The binder covers a patch of the Activator of HSP90 ATPase from Chryseobacterium where several loops meet the edge of a sheet and one face of a helix. The surface mixes aromatic, polar and charged side chains, and the binder is a nanobody of 116 residues. Nothing here has been measured in a lab: the structures and outcomes are all computed predictions.

Target sequence: MEPITIKITILEPLQKVWDYFYHPKHIMKWNFATPNWHCPKASIDFRVGGHFNYRMECRDKSYGYDFAGTIEEIREKEYVRTKLTDGRTVEVFFNELDPEMTEIVQIFEPEHKYSREMQRMAWYAILDRFHKHVENAK

Starting nanobody: EVQLQASGGGLVQAGGSLRLSCAASRSISDYDAMGWYRQAPGKQRELVASITDDGDTKYPDSVKGRFAISRDNAENTVYLQMNSLKPEDTAVYYCNTKSKFMFNFWGQGTQVTVSS

Predicted complex (target, then binder):
């Protein structure tokens, strides 16, 4: 299935954006699309071949799942590629537009079961929450 | 975007039963879970049942053994069977959809009133 591309511009330095995107304590604060959900647990072995697992739950505990996979490639502060447990590929590019401005481009393979638009909306909402989290941290 | 219509509420004596229905405007198999919630006056909305697309169910202790959620994918409908009803079950009952993409869509509620 054709990959979906989303992107966002963050008014923060590349180093901060990179660190906040892959640090478990930050991930737990931004890795959910709407306030009815949260990410109560995150782990990541940030190396090629390392595993990650982000626990996703409704706050009322009515439903949850694991978002998990393996890191296949890391280019320091430029690019990360992961393979999800179902075999889908996710790529994340970090582009320094200037010293105080970073662009993130995320390219992911969508699931066949769900509409492309729902998946685009959800992945973008999470990326936008990341954007707000990074810019609100001083 | 799904629209949900809850129905089947009404007045019932304590000890009685009601069956609520939640009809969806699109296939419920597109969602990962469906839920029933209730809100009594002056209280927060609370979960009373959920069912996954695989058929796994969850209930809080306050209704476990009395309430049963089920789904009919062919009819795009989720049901809540409520037995042994008590006055404290009086509330507006709502259904929703749940997606792993973390969007929840809510329907309009239906009033259940249990008389003593």
């Amino acid at each position: 299935m054709e990959p979906i591309t989303i992107k966002i511009t963050i008014l923060e330095p590349l180093q901060k954006v990179w660190d906040y995107f892959y640090h478990p304590k930050h991930i737990m604060k931004w890795n959910f699309a709407t306030p009815n959900w949260h990410c109560p647990k995150a782990s990541i072995d940030f190396r090629v071949g390392g595993h990650f697992n982000y626990r996703m739950e409704c706050r009322d505990k009515s439903y949850g799942y694991d978002f998990a996979g393996t890191i296949e490639e890391i280019r320091e502060k430029e690019y990360v590629r992961t393979k999800l447990t179902d075999g889908r590929t996710v790529e994340v590019f970090f582009n320094e537009l200037d010293p105080e401005m970073t662009e993130i481009v995320q390219i992911f393979e969508p699931e066949h079961k769900y509409s492309r638009e729902m998946q685009r909306m959800a992945w973008y909402a999470i990326l936008d929450r990341f954007h707000k989290h990074v810019e609100n941290a001083k | 975007e799904v629209q949900l219509q809850a129905s089947g509420g009404g007045l019932v004596q304590a000890g009685g039963s009601l069956r609520l229905s939640c009809a969806a405007s699109r296939s419920i198999s597109d969602y990962d879970a469906m839920g029933w919630y209730r809100q009594a006056p002056g209280k927060q909305r609370e979960l009373v049942a959920s069912i996954t697309d695989d058929g796994d169910t969850k209930y809080p202790d306050s209704v476990k053994g009395r309430f049963a959620i089920s789904r009919d994918n062919a009819e795009n409908t989720v049901y809540l069977q409520m037995n042994s009803l008590k006055p404290e079950d009086t509330a507006v009952y709502y259904c929703n959809t749940k997606s792993k993409f973390m969007f929840n869509f809510w329907g309009q509620g239906t009033q259940v009133t249990v008389s003593s």

Numbering runs sequentially along each chain, with no antibody scheme. At the start, the binder's CDR1 meets target Tyr63 and Tyr114, while CDR2 and nearby framework residues lie along the target loop from Asp60 to Tyr63. CDR3 reaches between the target's Trp37 loop and the helix carrying Met118 and Ala122. Each design is compared with the working design, the best one so far, which begins as the starting nanobody.

Let's talk about serine 99 to arginine, in CDR3. It is predicted to hurt binding. The serine only grazes target Trp37 and Met118, whereas arginine rests against Met118. Binder Lys98 gains a salt bridge to target Asp60, but binder Phe101 loses target Met118, and binder Met102 loses target Phe32 and Ala33. The long side chain seems to make its contact at its neighbours' expense.

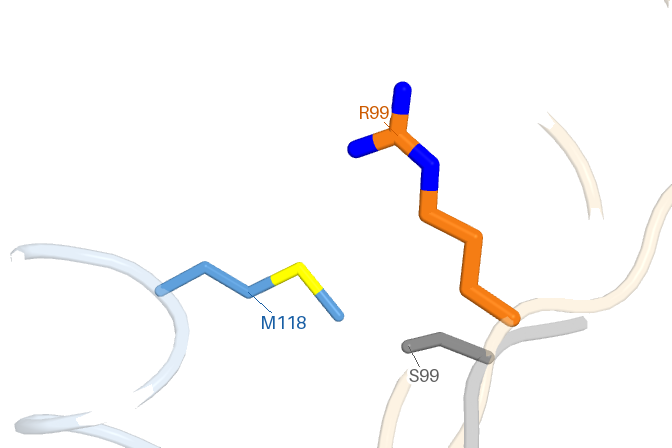
Serine 99 to arginine beside target Met118, with the old side chain in gray, the new one in orange and target residues in blue. These views use one predicted model apiece and draw its polar contacts as dashes; the description keeps to bonds found in a majority of the models.

Carrying aspartate 32 to phenylalanine, in CDR1, the binder is probably much weaker than the working design. The aspartate lies against target Tyr63 and Tyr114 and hydrogen-bonds to the latter. With phenylalanine, the binder cannot be placed reliably, so there are no new contacts to read. A ring might look attractive beside two tyrosines, but it adds bulk and cannot make that hydrogen bond.

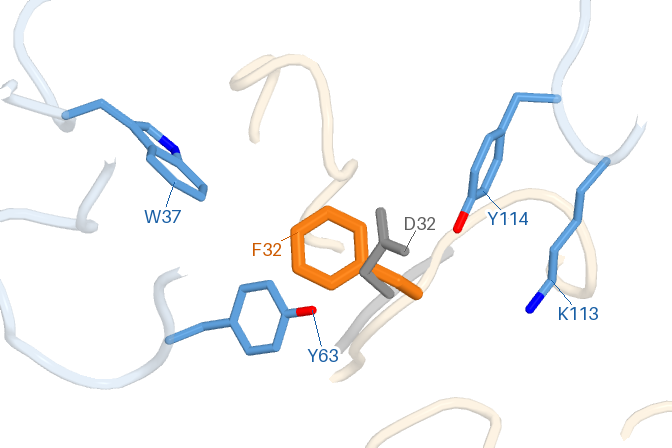
Aspartate 32 to phenylalanine, with target Trp37, Tyr63, Lys113 and Tyr114.

Changing phenylalanine 103 to alanine in CDR3 produces looser predicted binding. The ring sits against target Thr34, Met121 and Ala122, while alanine just brushes Thr34 and Asn36. Backbone hydrogen bonds come and go elsewhere, and binder Met102 again loses target Phe32 and Ala33. A methyl group is probably too small to cover this largely nonpolar stretch.

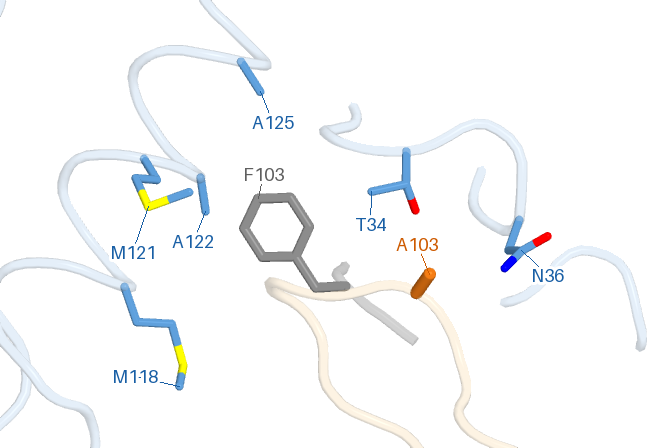
Phenylalanine 103 to alanine, with target Thr34, Met118, Met121 and Ala122.

The phenylalanine 101 to tyrosine variant, also in CDR3, shows a computed loss in affinity. The original ring nestles among target Tyr114, Met118, Gln119 and Ala122. Tyrosine adds a hydrogen bond to target Glu111 but lets go of Met118. A hydroxyl has to shed water to enter an interface, and its new bond may not repay both that cost and the lost packing.

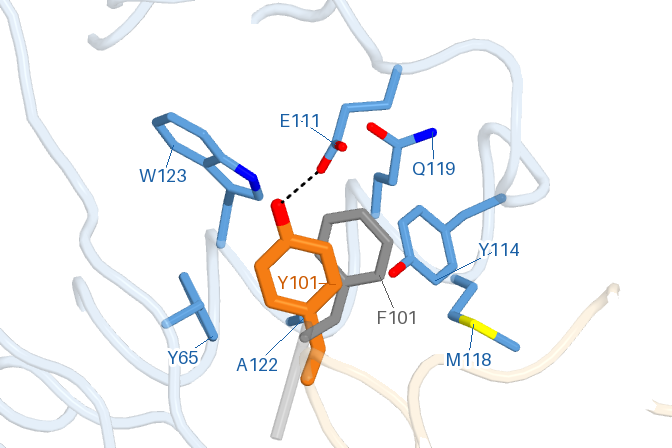
Phenylalanine 101 to tyrosine, with target Glu111, Tyr114, Met118, Gln119 and Ala122.

Now take serine 99 to aspartate. It leaves predicted binding about where it was. Like serine, aspartate only skims target Trp37 and Met118, and it comes lightly against Tyr63 and Tyr114 too. Nearby, binder Met102 loses its backbone hydrogen bond to target Thr34, and binder Phe103 trades Thr34 for Met118. A short polar side chain appears to be tolerated, and the working design keeps its serine.

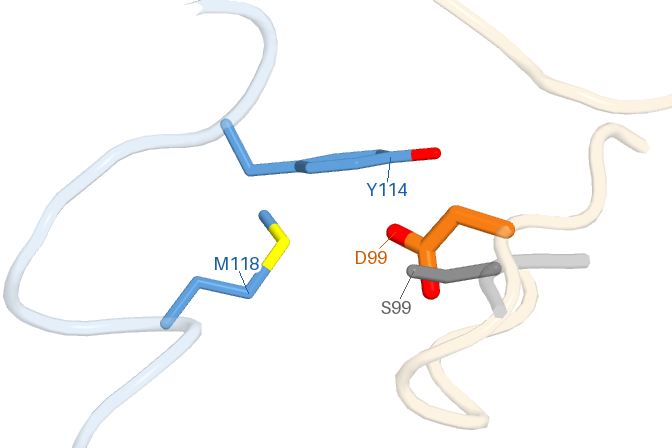
Serine 99 to aspartate, with target Tyr114 and Met118.

With lysine 100 to isoleucine, in CDR3, the binder is expected to be far weaker. The lysine lies along target Tyr65 and Tyr114, forms a salt bridge with Glu111, and hydrogen-bonds to Tyr65 through its backbone. The isoleucine design yields no trustworthy complex. Lysine offers a flexible hydrocarbon stem for the rings and a positive tip for the glutamate, a combination that a short, branched, neutral residue presumably cannot replace.

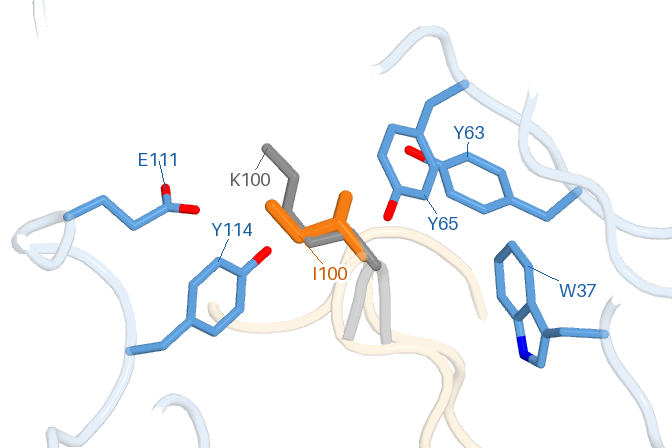
Lysine 100 to isoleucine, with target Tyr65, Glu111 and Tyr114.

Methionine 102 to isoleucine, in the same loop, gives looser modelled binding. Methionine reaches in among target Phe32, Ala33, Trp37, Met56 and Ile126, and its backbone hydrogen-bonds to Thr34 and Trp37. Isoleucine loses all of that and meets only Thr34 and Ala122, both of which binder Phe103 gives up. Branching close to the backbone may keep it out of the recess and crowd the ring next door.

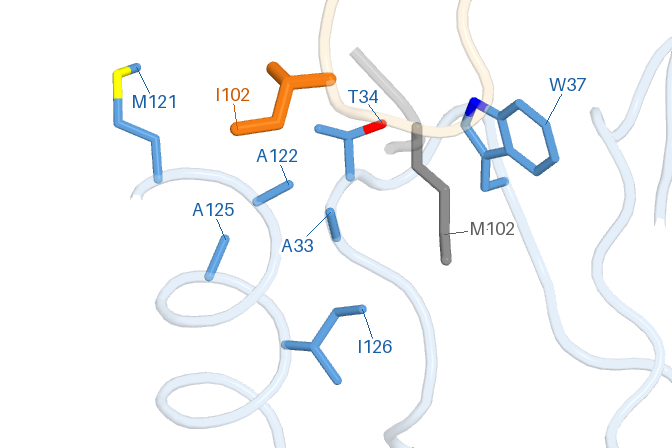
Methionine 102 to isoleucine, with target Ala33, Thr34, Trp37, Ala122 and Ile126.

For aspartate 32 to serine, the prediction is a large loss in affinity. Again no dependable binding arrangement emerges to replace the aspartate's contacts with target Tyr63 and Tyr114. Serine is small and polar, so bulk alone cannot explain both results at this position. The carboxylate itself probably matters, with Tyr114 to bond to and the positive target Lys113 nearby.

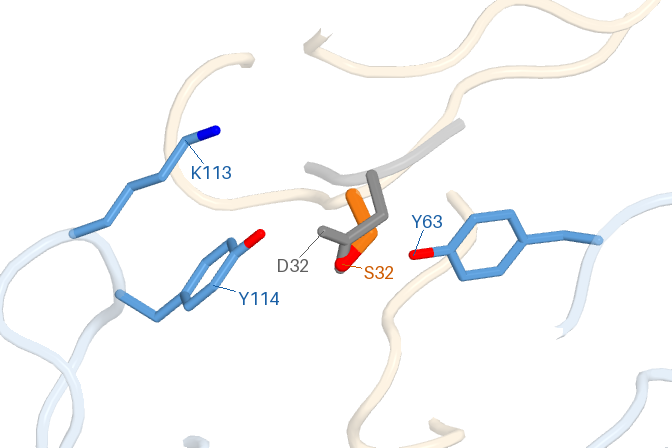
Aspartate 32 to serine, with target Tyr63, Lys113 and Tyr114.

Consider phenylalanine 103 to glycine. It is predicted to hurt binding badly. The side chain that covered target Thr34, Met121 and Ala122 is gone, and the binder's position becomes uncertain. Together with the alanine result, this suggests that the site needs some bulk, and glycine may also make the loop too floppy here.

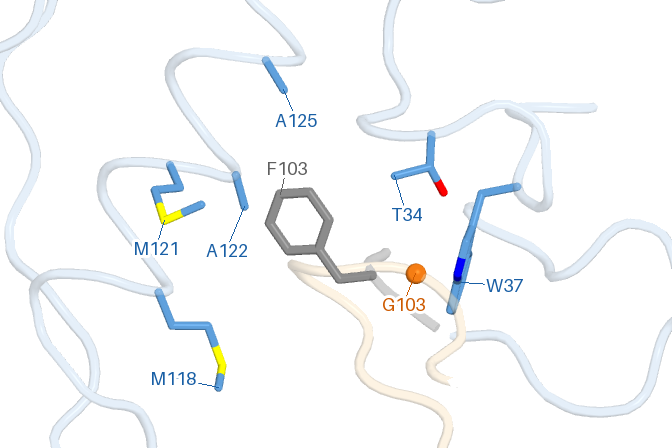
Phenylalanine 103 to glycine, with target Thr34, Met118, Met121 and Ala122.

Carrying methionine 102 to glycine, the binder is probably stronger than the working design. Methionine's extensive contacts shrink to a faint touch on target Thr34, Asn36 and Trp37, and the only gain is binder Ser50 settling against target Ser62. The contacts don't explain this result. Glycine can adopt backbone angles that are difficult for other residues, so it may relieve strain in the loop. This becomes the working design.

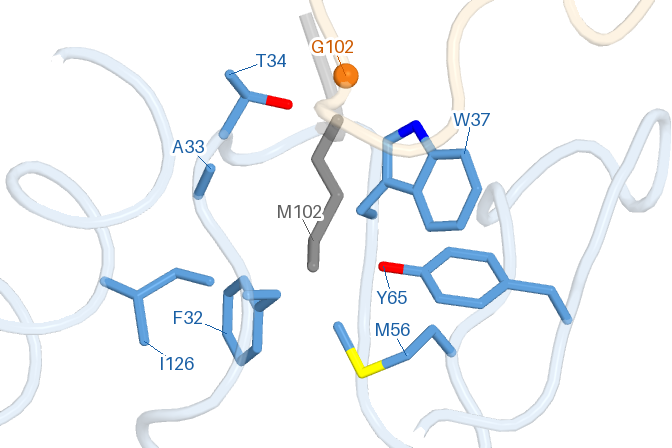
Methionine 102 to glycine, with target Phe32, Ala33, Trp37, Met56 and Ile126.

Changing the new glycine 102 to arginine produces much looser predicted binding. Arginine leaves the target's Thr34 loop and only glances off Met118. Binder Lys100 loses its backbone hydrogen bond to target Tyr65, and binder Phe103 comes away from target Thr34 and Met121. A large charged side chain with no acidic partner apparently unsettles the residues on both sides.

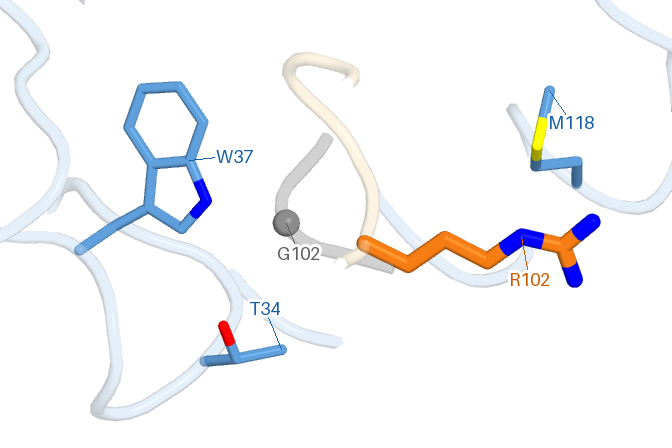
Glycine 102 to arginine, with target Thr34, Trp37 and Met118.

The serine 99 to asparagine variant shows a computed gain in affinity. Asparagine keeps the light contact with target Trp37 and Met118 and extends it to Tyr114. Meanwhile binder Lys98 loses packing against target Ser62, and binder Phe103 loses target Thr34 and Ala122, so the contacts offer no clear reason for the gain. A compact, neutral amide may help shape the loop. The working design now has Asn99 and Gly102.

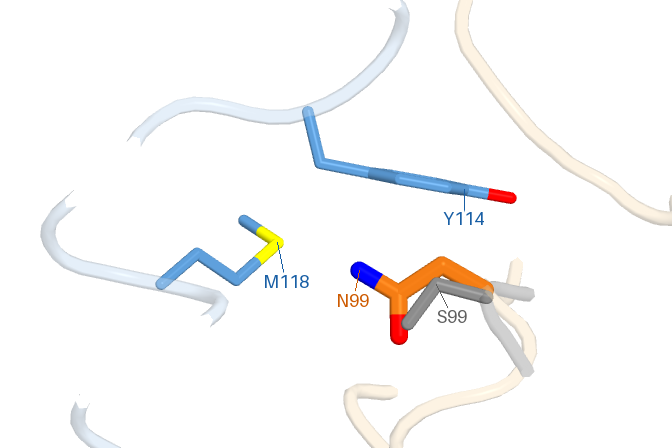
Serine 99 to asparagine, with target Tyr114 and Met118.

Let's look at glycine 102 to leucine. It is predicted to hurt binding. Leucine exchanges glycine's faint contacts for a firmer one with target Ala33, and binder Tyr37 adds packing against target Asp60. Those additions don't account for a loss. But methionine, arginine and leucine have each fared worse than glycine, and isoleucine worse than methionine, which suggests that backbone freedom counts for more here than filling space.

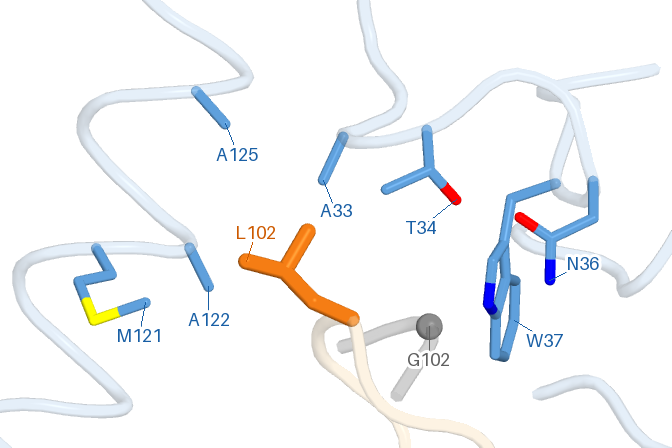
Glycine 102 to leucine, with target Ala33, Thr34, Asn36 and Trp37.

With threonine 52 to serine, in CDR2, the binder is likely to be stronger. Both side chains lie against target Tyr63, so the contacts don't reveal why. Serine keeps the hydroxyl and drops a methyl group, perhaps allowing an easier fit against the ring. Ser52 joins Asn99 and Gly102 in the working design.

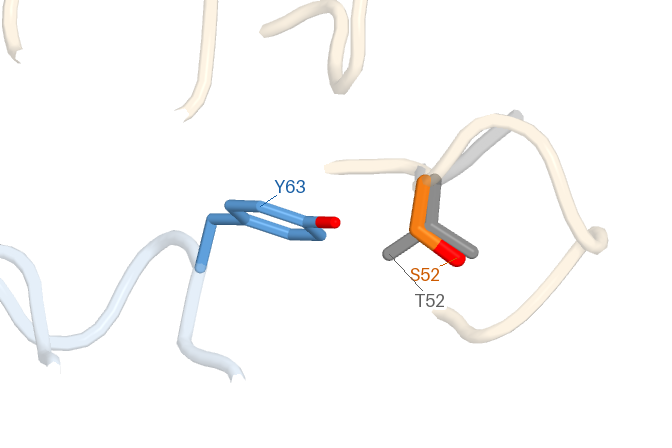
Threonine 52 to serine, with target Tyr63.

Asparagine 99 to isoleucine gives far looser modelled binding. Asparagine's light touch on target Tyr114 and Met118 becomes close packing, and binder Lys98 regains its packing against target Ser62. As with arginine at this position, more contact comes with a worse prediction. A bulky side chain may wedge against the target and keep CDR3 from seating well, whereas serine, aspartate and asparagine all sit lightly.

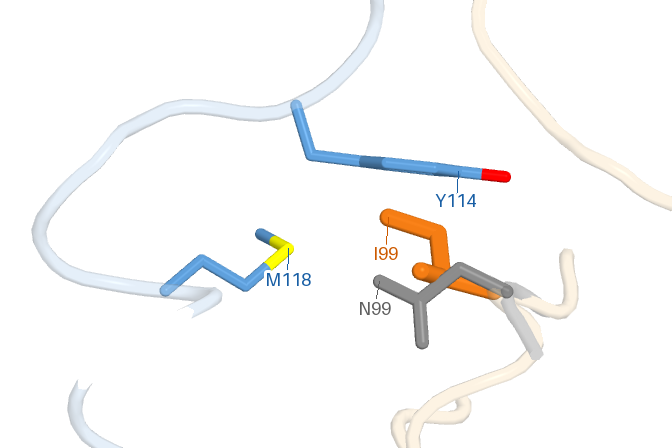
Asparagine 99 to isoleucine, with target Tyr114 and Met118.

For tyrosine 31 to phenylalanine, in CDR1, the prediction is essentially no change in affinity. Either residue hydrogen-bonds to target Lys113 through its backbone, so the hydroxyl seems to contribute little. The working design keeps its tyrosine.

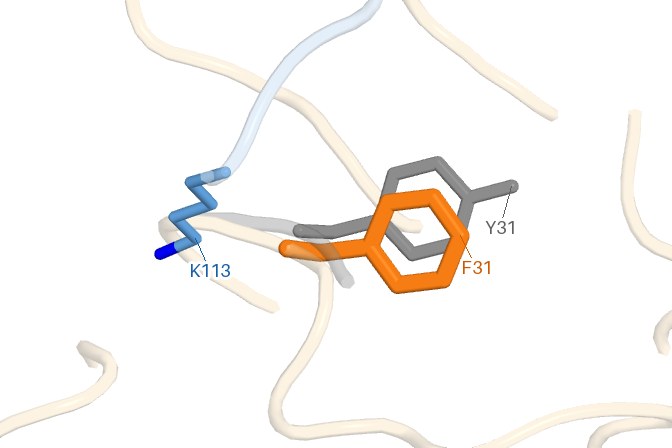
Tyrosine 31 to phenylalanine, with target Lys113.

The best design overall combines threonine 52 to serine, serine 99 to asparagine and methionine 102 to glycine. It is predicted to bind far better than the starting nanobody, and its interface is modelled with confidence.

Final nanobody: EVQLQASGGGLVQAGGSLRLSCAASRSISDYDAMGWYRQAPGKQRELVASISDDGDTKYPDSVKGRFAISRDNAENTVYLQMNSLKPEDTAVYYCNTKNKFGFNFWGQGTQVTVSS

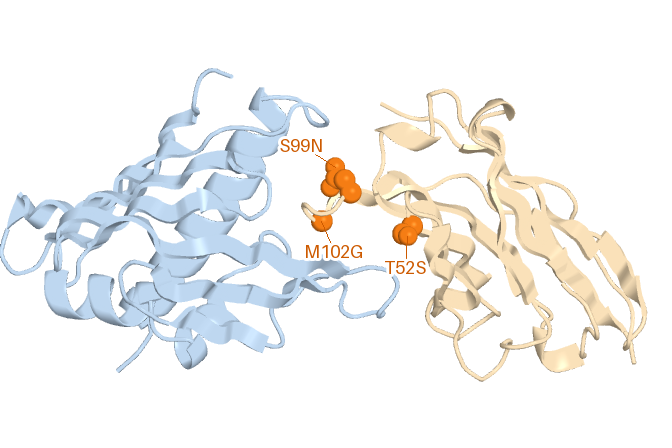
The whole final complex, with the target in pale blue, the binder in pale orange and the side chains that differ from the start as orange spheres.

For this target, the predictions favor an interface carried by a few well-matched side chains around target Tyr114. Binder position 32 suits an aspartate, which in the final model hydrogen-bonds to Tyr114 and forms a salt bridge with Lys113. Position 100 suits a lysine that spans target Tyr65 and Tyr114 and pairs with Glu111, even with the like-charged Arg88 close by. Phenylalanines at 101 and 103 cover the target helix around Met118. Binder Tyr37, Ser50, Asp53 and Lys98 add polar contacts to target Asp60, Ser62 and Lys113, though none of the four was varied.

Between these anchors, the predictions favor small residues: asparagine at binder position 99, glycine at 102 and serine at 52. They argue against bulk at 99 or 102, removing the charge at 32 or 100, adding a hydroxyl at 101 and trimming the ring at 103. On this surface, an extra contact is not enough reason to expect tighter binding.